# Designing a minibinder for a SoxY domain

How does a small protein grip a surface where exposed backbone, greasy side chains and charges lie side by side? Each polar group it buries needs a partner to replace water, and each nonpolar group needs a fit. The target posing this problem is an Ig-like SoxY domain-containing protein from Rhodospirillales.

Target: MDTTTRLNRRAVLAGTAVAAAALGFGAPAPAAAQEADELARKLMGPFKAKDGKVKLKMRDVAASGANEPITVTVDSPMTAADHVKAIHVLAEANPYPVVSSWYLTPRSGRAEVSFRMRLAKTQTVRAYAVTSDGEVWIARQDVTVTIGGCGG

Starting binder: MKVVVVSDEKIKEALEEEEDFKLSFEKENGDGKIAKIDGKEFLIYRPSKEPPFPIYIFDEEDNILLLITLAPDYLPDNILESLKKLAKQ

All structures and outcomes here are computed, so every gain or loss in binding is a prediction, untested by experiment. Each step changes the incumbent, the best binder so far.

## The pairing strand and its neighboring helix

Problem: The starting binder lays a strand along target residues 99 to 103 and a helix against residues 108 to 116. What do methionine in place of Leu66 and leucine in place of Lys85 do?

Solution: The pair ranks higher and becomes the incumbent. Met66 keeps leucine's contacts with target Trp102 and Leu104. Leu85 rests against target Glu112, giving up lysine's salt bridge there and its hydrogen bond to target Ser114. Those polar links appear dispensable, though neither change can be credited alone.

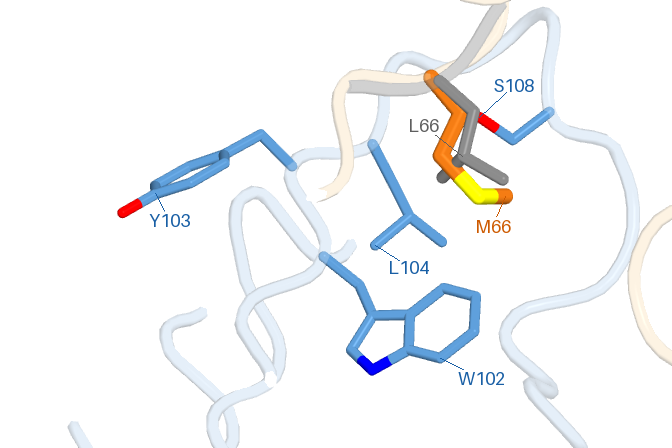
Methionine in place of Leu66 near target Trp102 and Leu104, with the old side chain gray, the new one orange and the target blue. Throughout, dashed lines are the polar contacts of just the one model drawn; some don't hold up in repeat predictions, and the text doesn't count them.

Problem: What follows from isoleucine in place of Leu67 and tyrosine in place of Leu86?

Solution: Binding is predicted to improve, and both are kept. Ile67 preserves the backbone pairing with target Tyr103. Leu86 lay against target Ser108; tyrosine also reaches Arg110 and hydrogen-bonds to the backbone of Arg110 and Glu112. A ring with a polar tip plausibly suits this turn in the target.

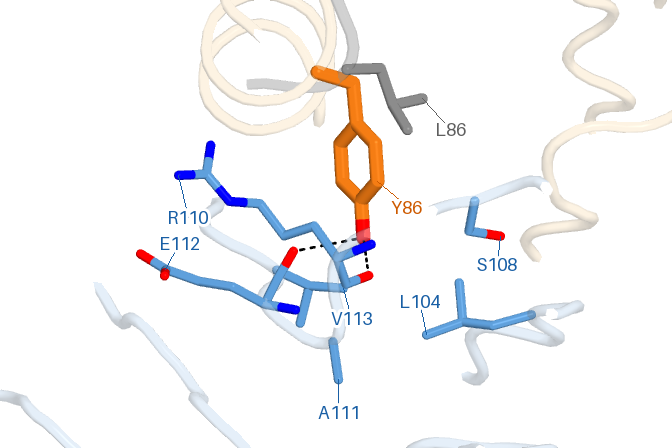
Tyrosine in place of Leu86, beside target Ser108, Arg110 and Glu112.

Problem: How do glutamate in place of Asp73 and phenylalanine in place of Tyr74 fare?

Solution: They score level with the incumbent, which stays. Phe74 still meets target Val99 and Met117 but, lacking a hydroxyl, loses the hydrogen bond to the Arg118 backbone. Residue 73 only grazes the target either way.

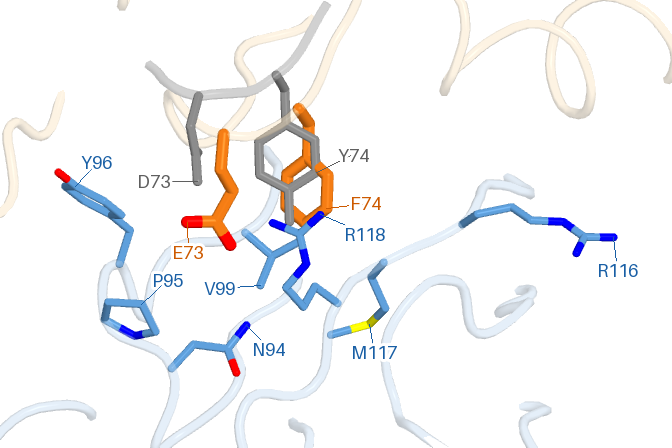
Phenylalanine in place of Tyr74 and glutamate in place of Asp73, near target Tyr96, Val99 and Arg118, with the old binder overlaid on the new pose.

Problem: What about threonine in place of Ile64 and phenylalanine in place of Glu81?

Solution: This step ranks lower and is discarded. Residue 64 remains peripheral. Phe81 still contacts target Ser114 but cannot form glutamate's salt bridge with Arg116, a possible source of the loss.

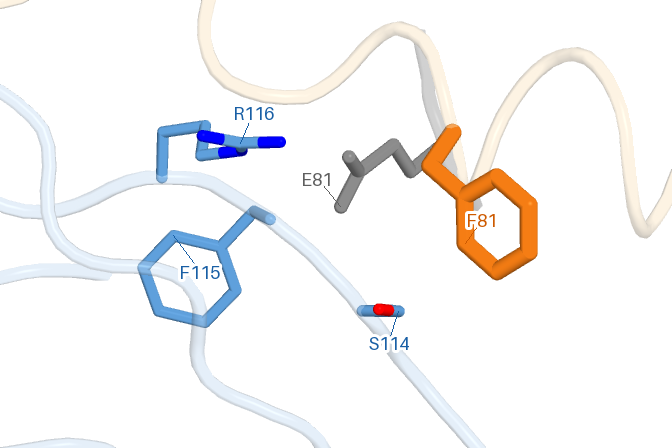
Phenylalanine in place of Glu81, beside target Ser114 and Arg116.

Problem: How does phenylalanine in place of Tyr74 do alongside threonine in place of Ser82?

Solution: The combination is predicted to be advantageous and is carried forward. Thr82 retains serine's hydrogen bonds to target Ser114 and its contact with Trp102, and adds Val113, probably through its extra methyl. As the binder shifts, Phe74 trades target Met117 and Arg118 for Phe115, keeping Val99. The earlier neutral result with Phe74 hints that threonine helps, without isolating it.

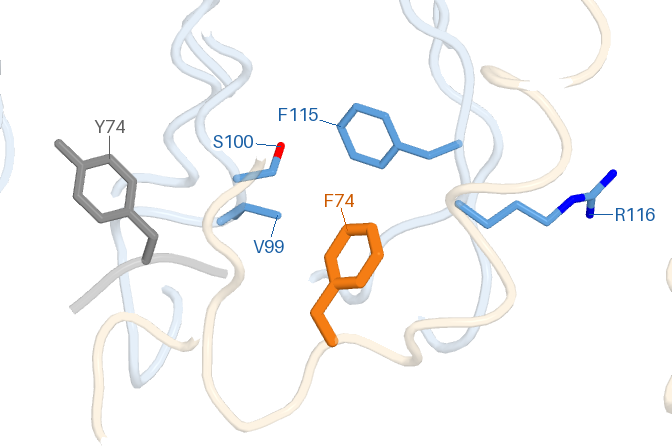
Phenylalanine in place of Tyr74, near target Val99 and Phe115, with the old binder overlaid on the new pose.

## The rim and the ends of the helix

Problem: What is the effect of valine in place of Tyr45 and leucine in place of Pro72?

Solution: They are predicted to impair binding and are dropped. Residue 45 loses target Leu7, while residue 72 and its neighbor Asp73 lose target Tyr96. Proline's rigid ring may hold this loop against the tyrosine.

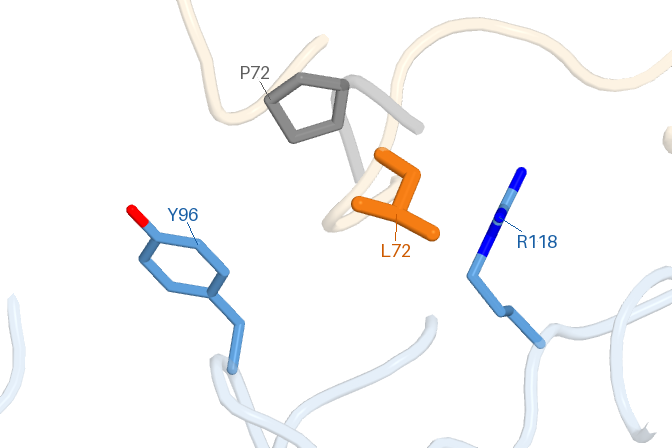
Leucine in place of Pro72, near target Tyr96 and Arg118.

Problem: What comes of histidine in place of both Leu43 and Tyr86?

Solution: The ranking hardly moves, and the incumbent stands. His43 lets go of target Arg6. His86 keeps the contacts with target Ser108 and Arg110 and bonds to the backbone of Ser108 and Glu112, suggesting that another polar ring can serve here.

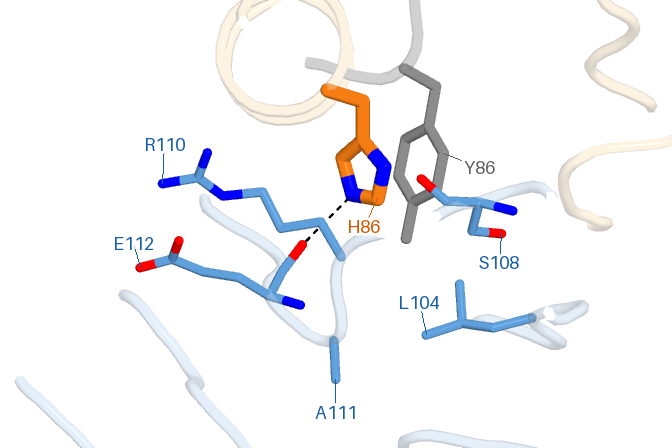
Histidine in place of Tyr86, beside target Ser108, Arg110 and Glu112.

Problem: Does tryptophan in place of Glu61 matter?

Solution: It is predicted to be tolerated, with no gain, and is not kept. Neither side chain makes lasting contact with the target in this comparison.

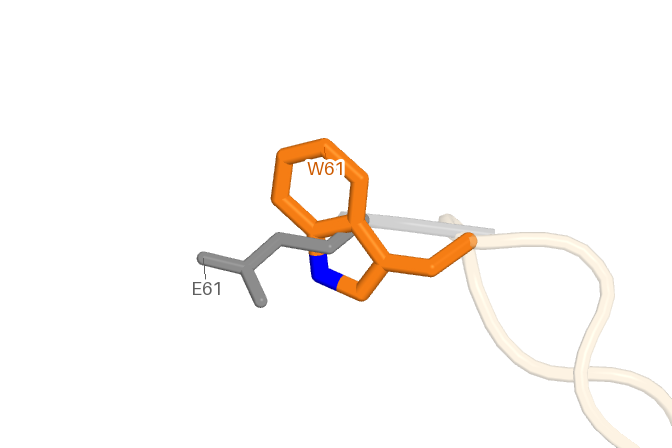
Tryptophan in place of Glu61, with no target residue close enough to draw.

Problem: And leucine in place of Tyr45?

Solution: It ranks alongside the incumbent, which remains. The contact with target Leu7 disappears at no evident cost, making Pro72 the likelier source of the earlier paired loss.

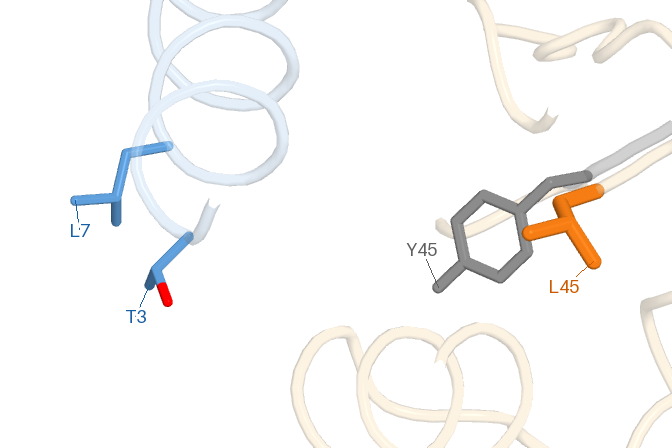
Leucine in place of Tyr45, near target Thr3 and Leu7.

Problem: What happens with glutamine in place of both Asp77 and Asn78?

Solution: The result scores above the incumbent and replaces it. Residue 77 has no lasting target contact before or after, and Gln78 only brushes target Arg116, whose backbone asparagine hydrogen-bonded. Binder Gln89 gains target Arg110. These contacts explain little, though glutamine generally favors helices more than either old residue.

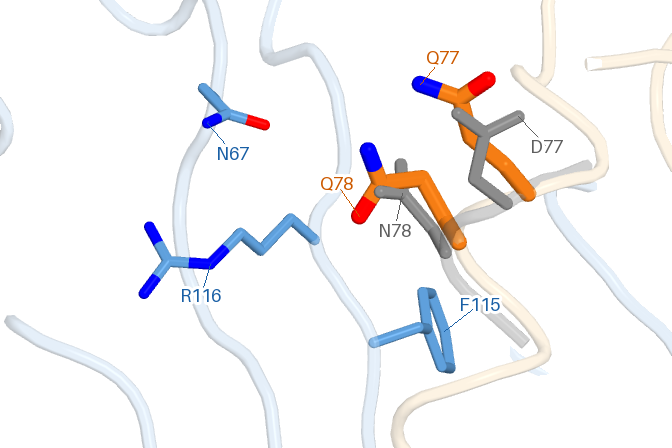
Glutamine in place of Asn78 and Asp77, near target Asn67, Phe115 and Arg116.

Problem: How does glutamate in place of Asn63 compare?

Solution: It scores below the incumbent and is set aside. Both residues lie against target Arg107, and the new charge forms no salt bridge. The contacts leave the loss unexplained.

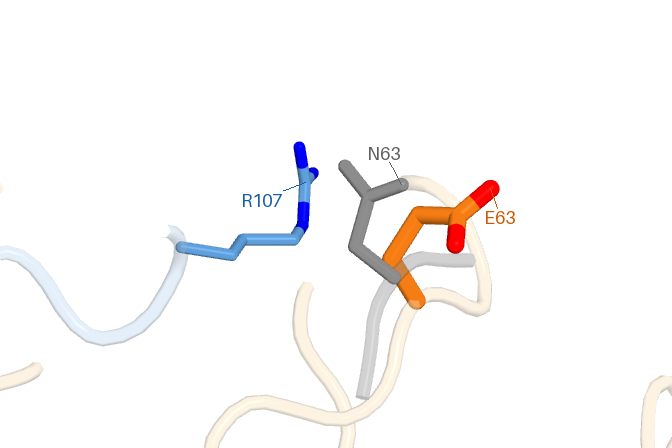
Glutamate in place of Asn63, beside target Arg107.

## The nonpolar center and its flanks

Problem: What do leucine in place of Ile68 and tryptophan in place of Phe74 bring?

Solution: The pair is predicted to be damaging and is dropped. Leu68 still meets target Trp102, but Trp74 loses phenylalanine's contacts with target Val99, Ser100 and Phe115. Binder Ile79 also leaves Trp102. The larger ring may not fit.

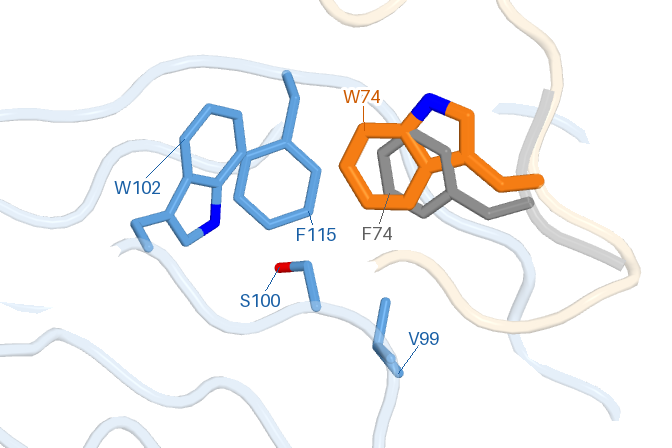
Tryptophan in place of Phe74, near target Val99, Trp102 and Phe115.

Problem: Where do valine in place of Glu81 and serine in place of Leu85 lead?

Solution: The design ranks far lower, so the incumbent stays. Val81 keeps target Ser114 but loses Phe115 and the Arg116 salt bridge. Ser85 gives up leucine's packing against target Glu112 and Val113, and its backbone bond to Arg110. Shortening both side chains probably loosens the helix's hold.

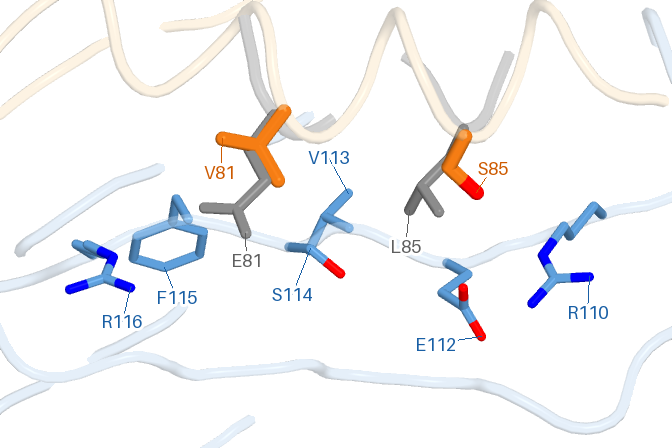
Serine in place of Leu85 and valine in place of Glu81, near target Glu112, Val113 and Arg116.

Problem: What of valine in place of Ile68 and leucine in place of Phe74?

Solution: They score about the same as the incumbent and are not adopted. Val68 retains target Trp102, and Leu74 keeps Val99 while losing Ser100 and Phe115. Binder Gln78 gains a bond to the target's Arg116 backbone. Slightly smaller nonpolar residues seem acceptable here.

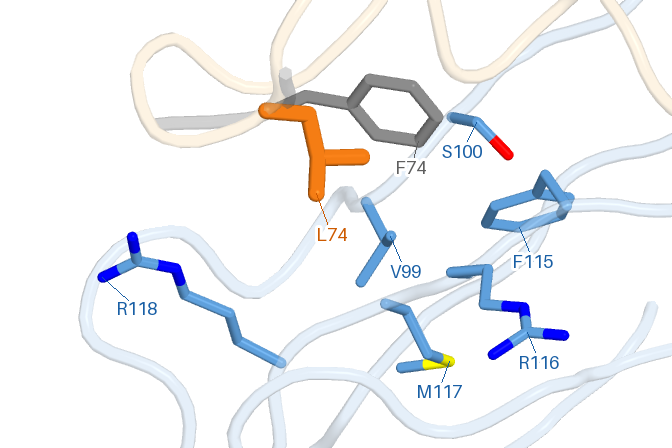
Leucine in place of Phe74, near target Val99, Ser100 and Phe115.

Problem: How does the binder take glutamine in place of Ile67 and leucine in place of Tyr86?

Solution: Binding is predicted to be greatly impaired, and neither is kept. Gln67 still pairs with target Tyr103. Leu86 holds only target Ser108, losing tyrosine's packing and hydrogen bonds at Arg110 and Glu112. Binder Glu81 also loses its salt bridge.

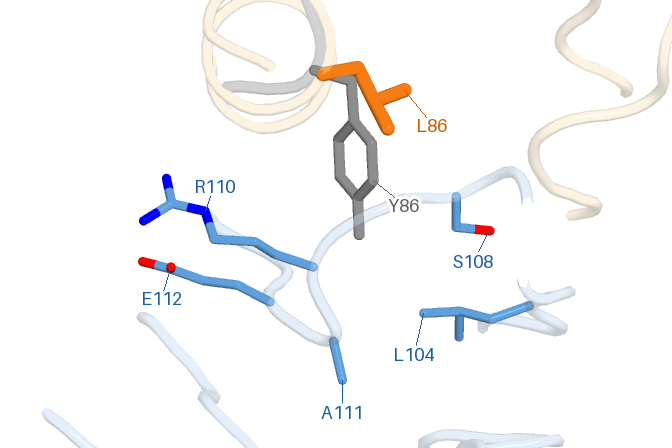
Leucine in place of Tyr86, beside target Ser108, Arg110 and Glu112.

Problem: What does methionine in place of Leu70 do?

Solution: It ranks higher and becomes the incumbent. Like leucine, it only skims target Val99 and Ser100, but binder Ala71 now meets target Tyr96. The benefit may therefore be indirect.

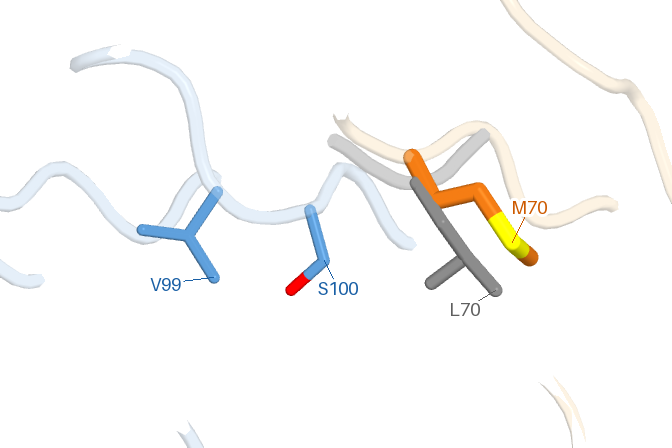
Methionine in place of Leu70, near target Val99 and Ser100, with the old binder overlaid on the new pose.

Problem: What results from glutamate in place of Pro47 and leucine in place of Tyr86?

Solution: This pair scores far below the incumbent and is discarded. Residue 47 makes no lasting target contact in either form, while Leu86 again loses the bonds to target Arg110 and Glu112. Two large losses share this change, implicating it, although it is never tested alone.

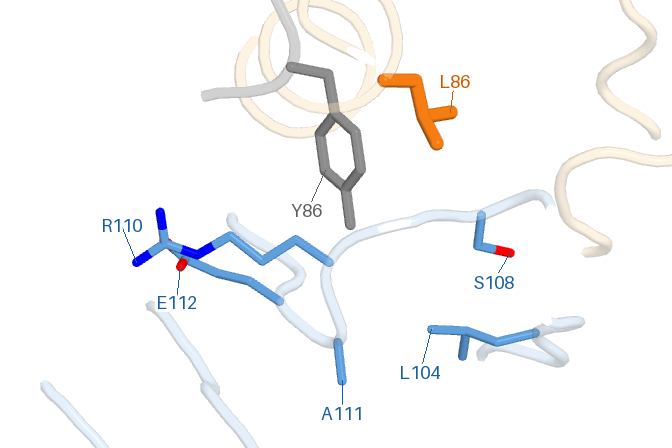
Leucine in place of Tyr86, near target Leu104, Arg110 and Glu112.

## The whole interface

The best design is the incumbent that gains Met70. It ranks far above the start and has a confidently predicted interface.

Final binder: MKVVVVSDEKIKEALEEEEDFKLSFEKENGDGKIAKIDGKEFLIYRPSKEPPFPIYIFDEEDNILMIITMAPDFLPQQILETLKLYAKQ

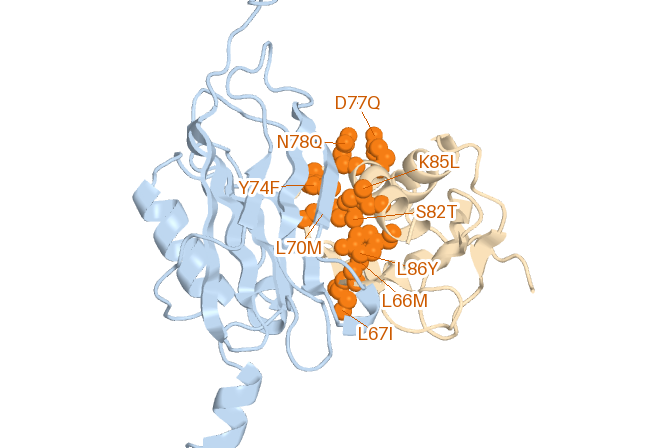
The final complex, with the target pale blue, the binder pale orange and side chains that differ from the start as orange spheres.

The predictions favor a binder strand whose backbone, at positions 67, 69 and 71, pairs with target Tyr103, Ser101 and Val99. Nonpolar Met66, Ile68 and Ile79 gather around target Trp102, joined by Thr82, which combines packing with hydrogen bonds to target Ser114. In the binder's loop they favor Pro72 against target Tyr96 and phenylalanine or leucine at 74, with methionine just upstream at 70.

Along the helix they favor glutamines at 77 and 78, leucine at 85, and a hydrogen-bonding ring at 86, tyrosine or histidine, that reaches the target's backbone. Glutamate at 81 fares better than the nonpolar replacements tried, although its salt bridge is absent from the final model.

They disfavor glutamate at 63 and, on the evidence of paired changes, leucine at 72 or 86, tryptophan at 74, and shortening 81 and 85 together.